The target is a cupin from Gammaproteobacteria, possibly one domain of a larger protein. The site is a patch of beta strands and neighbouring loops, and the binder is an antibody Fv, numbered sequentially along each chain rather than by an antibody scheme. All structures and changes in binding here are predictions, not measurements.

Target sequence: MIKPDTAVNWNAVDKEQLGDLIVRQIVHGDELMMVKLTMKAGAVVKHHSHPNEQMTYILKGKIRFTHGWEMEQSTVLCAGDVLHLAANVPHAAECLEDTVDLDVFTPSRRDWFAANGNDYFAQSAEAGHD

Starting Fv: VH: QVQLVQSGSELKKPGASVKVSCKASGYTFTDFAMHWVRQAPGQGLEWMGWIIVAISEPTYADDFKGRFVFSLDTSVSTAYLQISSLKAEDTAVYYCARGQKGTAGFAYWGQGTLVTVSS VL: DIVMTQSPLSLPVTPGEPASISCKSSQSLVVNSYGNNVLAWYLQKPGQSPQLLIYWASKRASGVPDRFSGSGSGTDFTLKISRVEAEDVGVYYCKQALDPAAFGQGTKLEIK

In silico complex, binder last:
Amino acid sequence: MIKPDTAVNWNAVDKEQLGDLIVRQIVHGDELMMVKLTMKAGAVVKHHSHPNEQMTYILKGKIRFTHGWEMEQSTVLCAGDVLHLAANVPHAAECLEDTVDLDVFTPSRRDWFAANGNDYFAQSAEAGHD
Amino acid sequence: QVQLVQSGSELKKPGASVKVSCKASGYTFTDFAMHWVRQAPGQGLEWMGWIIVAISEPTYADDFKGRFVFSLDTSVSTAYLQISSLKAEDTAVYYCARGQKGTAGFAYWGQGTLVTVSS
Amino acid sequence: DIVMTQSPLSLPVTPGEPASISCKSSQSLVVNSYGNNVLAWYLQKPGQSPQLLIYWASKRASGVPDRFSGSGSGTDFTLKISRVEAEDVGVYYCKQALDPAAFGQGTKLEIK
Repeated sequence: MIKPDTAVNWNAVDKEQLGDLIVRQIVHGDELMMVKLTMKAGAVVKHHSHPNEQMTYILKGKIRFTHGWEMEQSTVLCAGDVLHLAANVPHAAECLEDTVDLDVFTPSRRDWFAANGNDYFAQSAEAGHD
Repeated sequence: QVQLVQSGSELKKPGASVKVSCKASGYTFTDFAMHWVRQAPGQGLEWMGWIIVAISEPTYADDFKGRFVFSLDTSVSTAYLQISSLKAEDTAVYYCARGQKGTAGFAYWGQGTLVTVSS
Repeated sequence: DIVMTQSPLSLPVTPGEPASISCKSSQSLVVNSYGNNVLAWYLQKPGQSPQLLIYWASKRASGVPDRFSGSGSGTDFTLKISRVEAEDVGVYYCKQALDPAAFGQGTKLEIK
């Protein structure tokens, strides 16, 4: 958790390597989480859902999301694009280029810190290398 | 015009395998998941799971983890359901189905494939 | 898992009369602050594949006559047919799209 009422630069935030293709950096408070994902072309995020509402902002690159309650939507995002994902909506992604995205969650993804939590990015990174 | 066309009926003995096909046309195959639904004779509909075509990722409902395998051949826009070690209780009509953008429902269905497993 | 319960399981009707089918879920199907419910209704006519009638609990799918209407929110949902026609016979299913997705058991609508 970030110290209350402080600033941090992403360069100072710990990097977590998730398989060969994804690096994750996390800044969170009590109710909000920001996640910066640096991903190589071909990276796959397996389908998942979570009760956290999500905004995904693409800083660089090109990524395809498959999403929707019956996975009936396909959306390609480039730099500057934002995708809203409602709470619990299923989604998956495939990086078409090297991509940097910024995900915002509310509430914070506390499940990523549990011993048996559902960390879909680690699982999806491993599947993308099959 | 979206169409899902399934392979013909199958008659199998217990212990055999079967592979049902669902050929899609009229849309970009990789833009959607393909769902599978089972209906045993005289029974209701059971959601079996889906496969996300773009990334080839299957998900199975709990009762269908094991002997049931979803797969794809994207070069011919076809999804497959394979059932191994067939049991008499696998006798059913199997449907493929696809969602419609902007809904939470299956707007498109295959015609169904009857698989009969008997001695 | 979310249990979907339909009632009645068999519904004999006289043509021209209204019909009403209930679907209840063991958990709320509301998925956003706008009150959207991930609940769909399907009709399977004899010898046919299922067809989508209603999505988002209350919106009619393309080509569905306006004598069909859906209502309800949260855990209680209703499909109504204002005047049953002979072509409406078949089995009606509700389905929720939460994880894991599930159909109700079905309601067989028959002509008396």

At the start, heavy-chain CDR-H1 lies along target residues Glu70 to Ser74, while CDR-H2 covers His47 and its surroundings. The light chain meets target Trp69 and Glu70. Each trial is compared with the parent, meaning the best design up to that point.

Trial 1 is heavy-chain A104V, in CDR-H3, where the alanine only grazes target Trp69 and Glu70. The mutation is predicted to improve binding. Valine packs against Trp69, although light-chain Trp56 loses its contact with that residue. The branched side chain probably gives the indole ring a better nonpolar surface to rest on. This design becomes the parent.

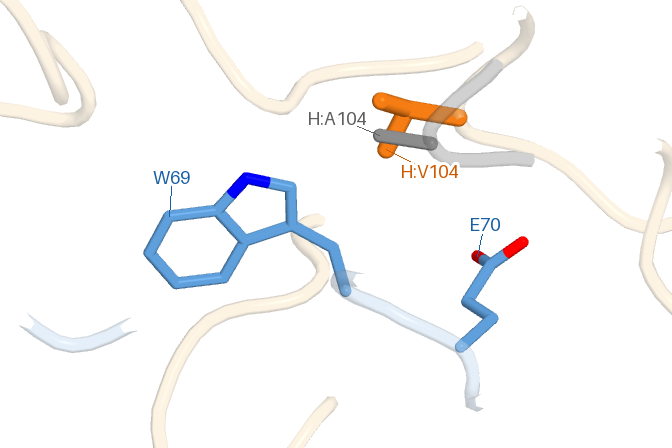
Heavy-chain A104V beside target Trp69 and Glu70, with the old side chain gray, the new one orange and target residues blue. These views use one predicted model apiece and draw its polar contacts as dashes; a bond that most other predictions lack is treated as absent in the text.

Trial 2 makes heavy-chain H35F. This CDR-H1 histidine lies against target Glu70 and hydrogen-bonds to its backbone. The variant is inferior by the score. Phenylalanine still touches Glu70 but cannot make the hydrogen bond. Heavy-chain Trp50 also loses Glu70 and Pro90, and heavy-chain Thr59 loses its bond to His47, so the polar ring seems to help seat its neighbours.

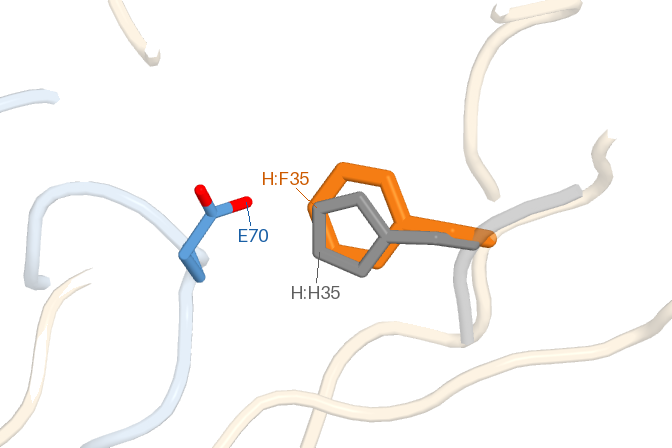
Heavy-chain H35F next to target Glu70.

In trial 3, heavy-chain G99L replaces a CDR-H3 glycine that brushes target Glu70 and Glu72. This is expected to hurt badly. No reliable binding arrangement emerges, so there are no new contacts to read. A plausible explanation is that leucine is too large for the space.

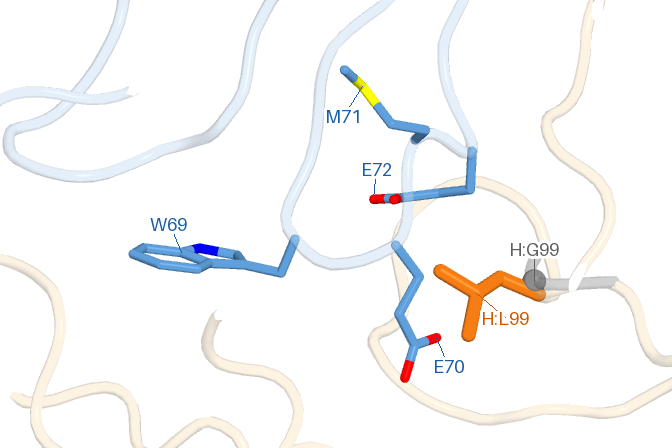
Heavy-chain G99L overlaid on the parent's pose, with target Trp69, Glu70, Met71 and Glu72.

Trial 4 combines heavy-chain T30Q+I52W+G99H+K101Q. Thr30 hydrogen-bonds to target Arg64, Ile52 sits against His47, Thr66 and Met71, Gly99 skims Glu70 and Glu72, and Lys101 rests on Gln73. Together they are predicted to impair binding severely, and the complex cannot be modelled with confidence. Extra bulk at 52 or 99 is a reasonable suspect, but no mutation is isolated.

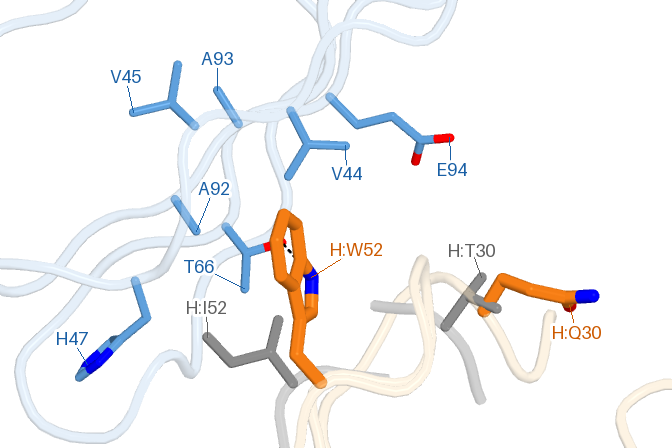
Heavy-chain I52W and T30Q, with target residues including Val44, His47, Thr66 and Glu94.

Trial 5 tests heavy-chain T30L+F32D+G105S+F106L. In the parent, Thr30 bonds to target Arg64, Phe32 lies on Glu72, the Gly105 backbone hydrogen-bonds to Glu70, and Phe106 packs against Glu70. By the score, the result is inferior. Leu30 has no stable contact and Ser105 loses the backbone bond, while Asp32 and Leu106 keep their predecessors' partners. Among other shifts, heavy-chain Asp31 trades its bond to Ser74 for one between backbones. The weakened hold on Glu70, or an acid beside Glu72, could each contribute.

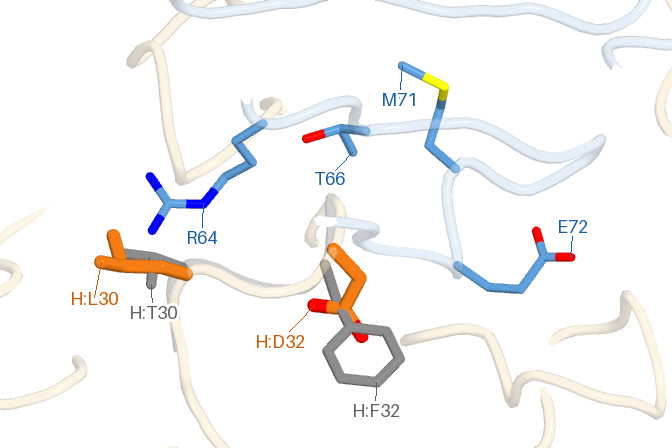
Heavy-chain F32D and T30L near target Arg64, Thr66, Met71 and Glu72.

Trial 6 joins heavy-chain A33L+I55T+G105L with light-chain K95T. Ala33 packs on target Met71 and pairs with its backbone, Ile55 covers Val44 and Glu94, Gly105 bonds to Glu70, and Lys95 forms a salt bridge with Glu70. The set is expected to hurt greatly, and it yields no trustworthy pose. Threonine cannot supply that salt bridge and the leucines may crowd the interface, but their separate effects are unknown.

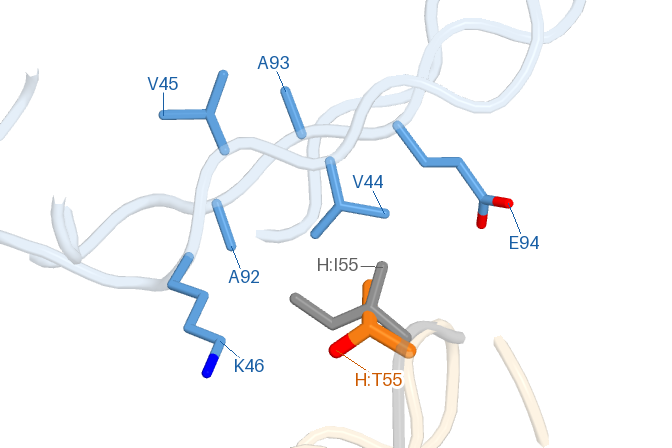
Heavy-chain I55T overlaid on the parent's pose, with target residues including Val44, Lys46 and Glu94.

Trial 7 is heavy-chain V104R, changing the valine that packs on target Trp69. It is far inferior by the score, with no dependable placement of the Fv. Arginine might look attractive near Glu70 and Glu72, but this position appears to suit a compact nonpolar group better than a long, charged one.

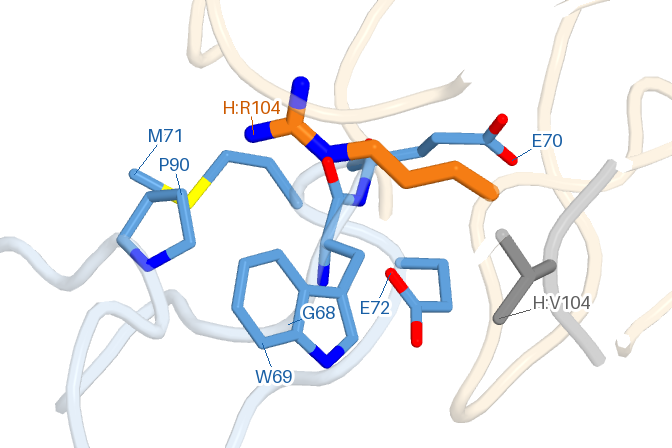
Heavy-chain V104R overlaid on the parent's pose, with target residues including Trp69, Glu70 and Glu72.

Trial 8 takes heavy-chain G105L alone, at the glycine whose backbone bonds to target Glu70. The predicted result is a large impairment of binding. Leucine makes only marginal contact with Glu70, the bond is gone, and heavy-chain Ala54 leaves Arg64. Serine lost the same bond in trial 5, which suggests that it depends on glycine's small size or backbone freedom.

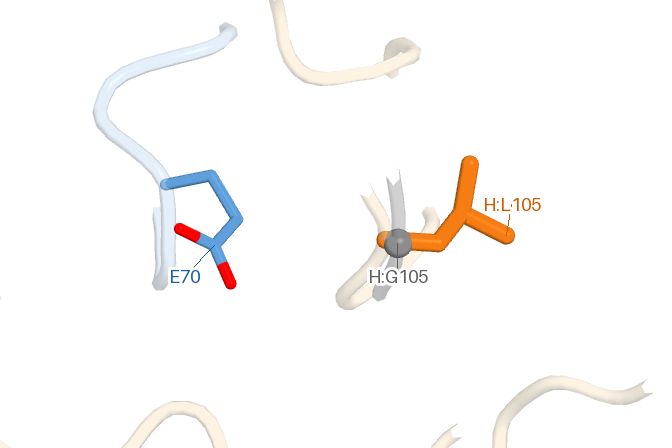
Heavy-chain G105L beside target Glu70.

In trial 9, heavy-chain F32Y adds a hydroxyl to the ring lying on target Glu72. Predicted binding is essentially unchanged. Tyrosine packs on Glu72 as phenylalanine does, and the hydroxyl apparently finds nothing useful to do. The parent keeps Phe32.

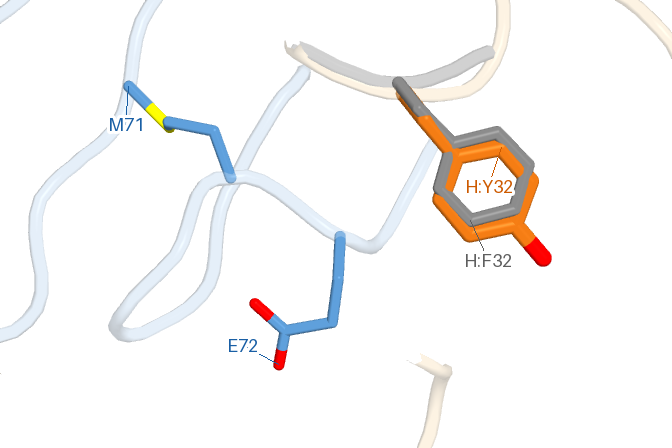
Heavy-chain F32Y with target Met71 and Glu72.

Trial 10 combines heavy-chain F32L+A33S+G105P with light-chain A97S. Phe32 contacts target Glu72, Ala33 holds Met71, Gly105 bonds to Glu70, and light-chain Ala97 packs against Glu70. This combination is predicted to impair binding heavily, and no convincing complex is obtained. Proline restricts the backbone and has no amide hydrogen to donate, making it a likely contributor, though it is not tested alone.

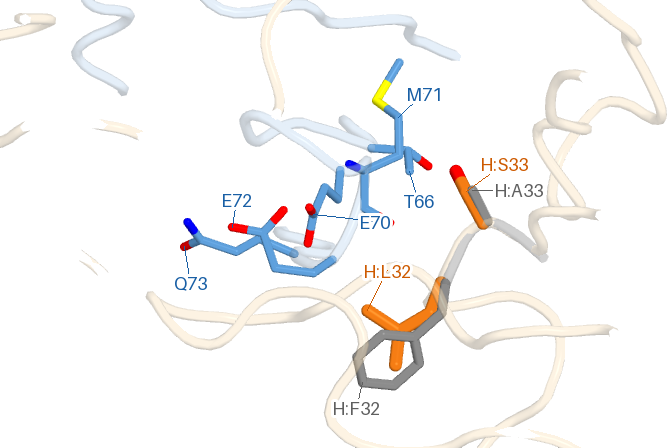
Heavy-chain A33S and F32L overlaid on the parent's pose, with target Thr66 and Glu70 to Gln73.

Trial 11 pairs heavy-chain K101L+V104A with light-chain V30A+D99S. Lys101 touches target Gln73 and Val104 touches Trp69, while neither light-chain residue has a lasting contact. The mutations are expected to hurt. Leu101 keeps Gln73, but Ala104 again only grazes Trp69 and Glu70, and light-chain Trp56 returns to Trp69. The new light-chain residues still have no steady partner. Undoing trial 1 probably explains at least part of the loss.

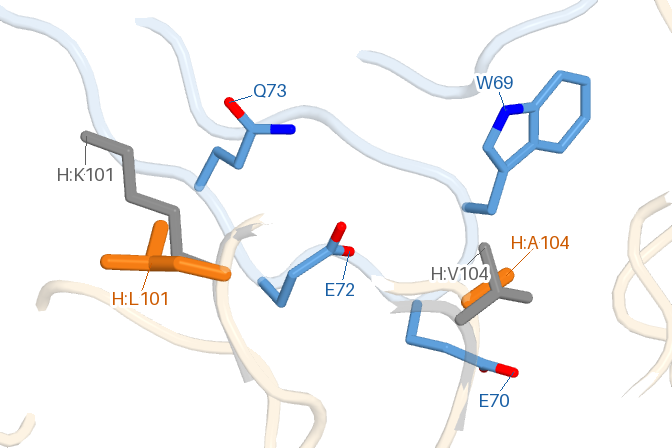
Heavy-chain K101L and V104A near target Trp69, Glu70, Glu72 and Gln73.

Trial 12 is light-chain V31Y, in CDR-L1, where valine rests on target Trp69. The variant is about level with the parent by the score. Tyrosine keeps Trp69 and reaches Ala86 and Val89, and light-chain Trp56 regains Trp69. The contacts do not explain why this wider footprint brings no gain, and Val31 stays.

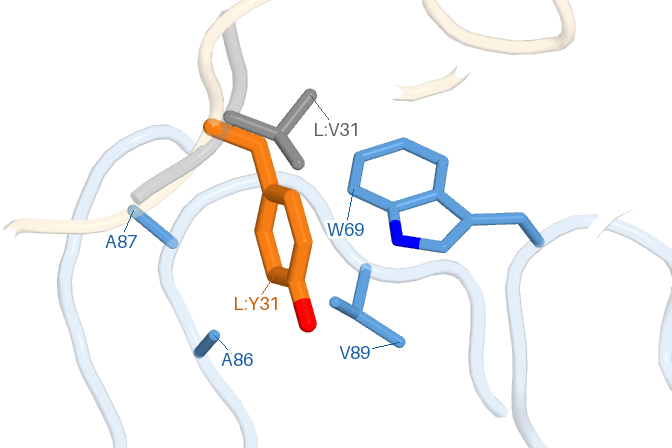
Light-chain V31Y with target Trp69, Ala86, Ala87 and Val89.

Trial 13 makes heavy-chain F32L+E57A+T103S+F106H. Phe32 lies on target Glu72, Thr103 brushes it, and Phe106 lies on Glu70. Glu57 packs against Lys46 and His47 and hydrogen-bonds to the side chain and backbone of His47. The variant is markedly inferior by the score. Ala57 loses all steady contact, while the other mutated positions keep their partners. Heavy-chain Gly102 gains a backbone bond to Glu72, but the Asp31 bond to Ser74 and the Lys101 contact with Gln73 disappear. Releasing His47 from Glu57 is the most visible loss, though not a proven cause.

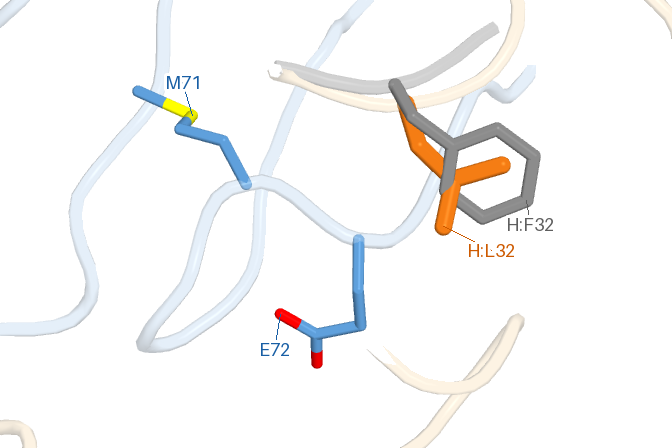
Heavy-chain F32L beside target Met71 and Glu72.

Trial 14 is heavy-chain F106D, replacing the ring that packs against target Glu70. It is expected to hurt a great deal. Aspartate puts a negative charge close to the glutamate, so repulsion and lost packing probably act together. Light-chain Trp56 regains Trp69, which evidently does not compensate.

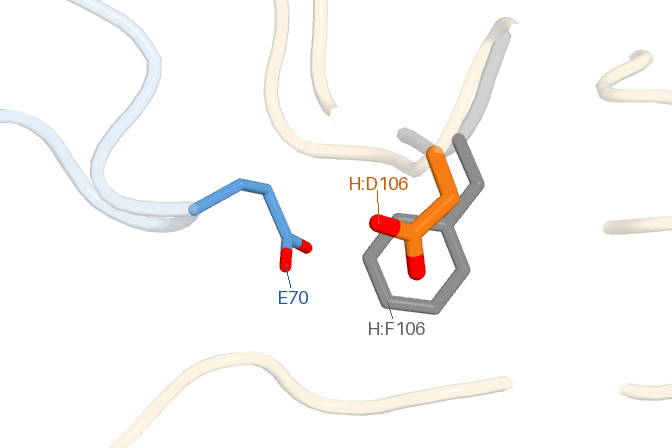
Heavy-chain F106D next to target Glu70.

Trial 15 tests heavy-chain I52M+A54L+I55L+T103I. In CDR-H2, Ile52 contacts target His47, Thr66 and Met71, Ala54 contacts Arg64, and Ile55 contacts Val44 and Glu94. Thr103 lightly touches Glu72. Binding is predicted to be strongly impaired, and the pose is too uncertain to interpret. The new side chains are all nonpolar, so shape may matter here as much as hydrophobicity.

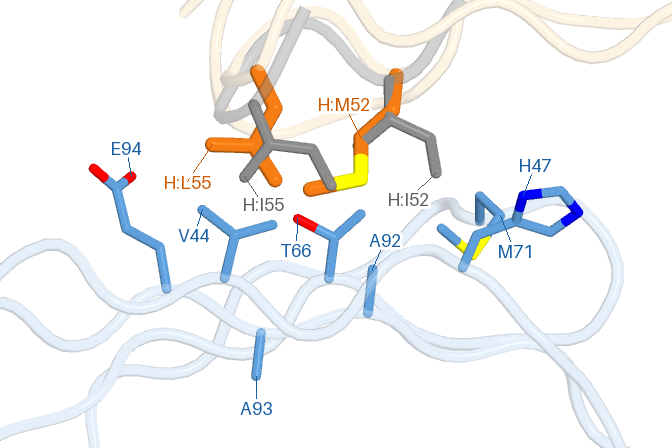
Heavy-chain I52M and I55L, with target residues including Val44, His47, Thr66, Met71 and Glu94.

In trial 16, heavy-chain D31T changes an aspartate that, in the parent, forms a salt bridge with target Arg64 and both packs on and hydrogen-bonds to Ser74. The mutation is predicted to impair binding. Threonine retains only the packing on Ser74, and heavy-chain Ala54 loses Arg64. The carboxylate seems better suited to this basic, polar spot.

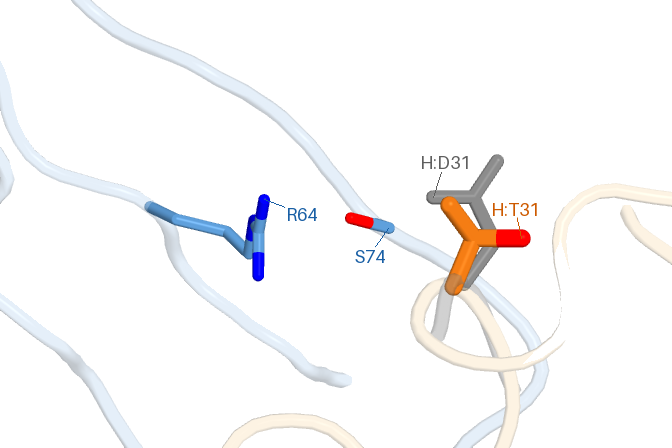
Heavy-chain D31T with target Arg64 and Ser74.

Trial 17 combines heavy-chain T30I+G99A with light-chain L98R+A101L. Thr30 hydrogen-bonds to target Arg64 and Gly99 skims Glu70 and Glu72. In CDR-L3, Leu98 packs on Trp69 and Ala101 has no steady contact. The variant is superior by the score and becomes the parent.

The new residues all touch the target only lightly: Ile30 at Arg64, Ala99 at Glu70 and Glu72, Arg98 at Trp69 and Asn88, and Leu101 at Trp69 and Glu70. Elsewhere in the heavy chain, Gly102 gains a backbone bond to Glu72 and Val104 now packs on Glu70 too, while Ala54 and Lys101 lose Arg64 and Gln73. CDR-H3 may be settling more closely onto the target, but no single mutation can take the credit. The Gly102 bond also appeared in trial 13, so it is not enough by itself.

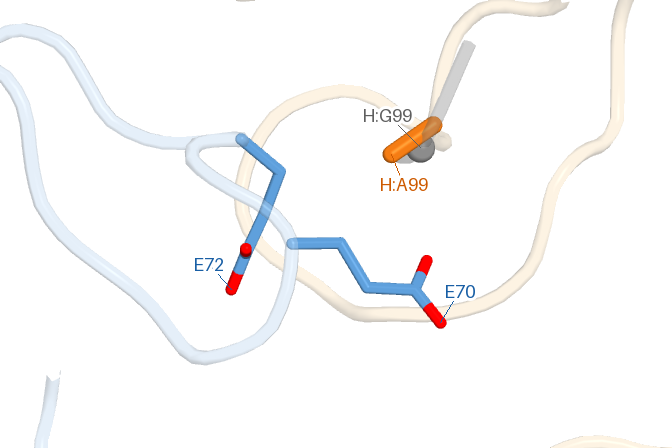
Heavy-chain G99A beside target Glu70 and Glu72.

The best design overall is that of trial 17, carrying heavy-chain T30I+G99A+A104V and light-chain L98R+A101L. It is far superior to the start by the score, and its interface is predicted with confidence.

Final Fv: VH: QVQLVQSGSELKKPGASVKVSCKASGYTFIDFAMHWVRQAPGQGLEWMGWIIVAISEPTYADDFKGRFVFSLDTSVSTAYLQISSLKAEDTAVYYCARAQKGTVGFAYWGQGTLVTVSS VL: DIVMTQSPLSLPVTPGEPASISCKSSQSLVVNSYGNNVLAWYLQKPGQSPQLLIYWASKRASGVPDRFSGSGSGTDFTLKISRVEAEDVGVYYCKQARDPLAFGQGTKLEIK

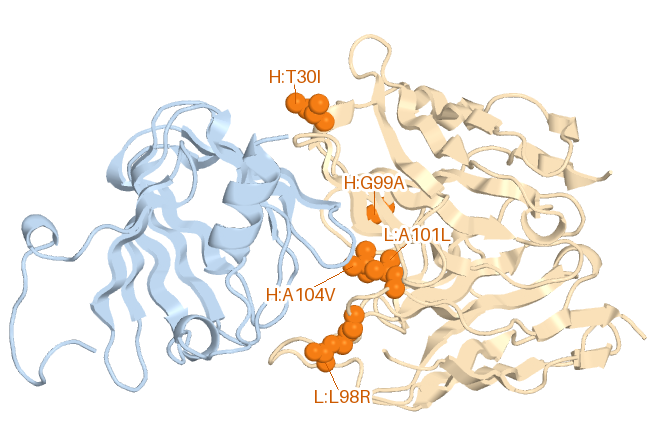
The whole final complex, with the target pale blue, the binder pale orange and side chains that differ from the start as orange spheres.

The predictions favor a binder built around target Trp69 to Glu72. For Trp69, they favor a compact nonpolar side chain at heavy-chain 104, valine over alanine or arginine, alongside light-chain Val31 and Val38. Around Glu70, they favor the hydrogen-bonding heavy-chain His35, glycine at 105 and the Phe106 ring. The best design also keeps the light-chain Lys95 salt bridge and heavy-chain Ala33 against Met71, although neither was changed alone.

Further out, the predictions favor aspartate at heavy-chain 31 near Ser74 and accept phenylalanine or tyrosine at 32. Heavy-chain Trp50, Ile52, Ile55, Glu57 and Thr59 cover the His47 side with packing and hydrogen bonds, though the evidence for them comes only from retained contacts and combined mutations. The things to avoid are a side chain larger than alanine at heavy-chain 99, replacing Gly105, putting an acid next to Glu70, and assuming that more contacts mean better predicted binding.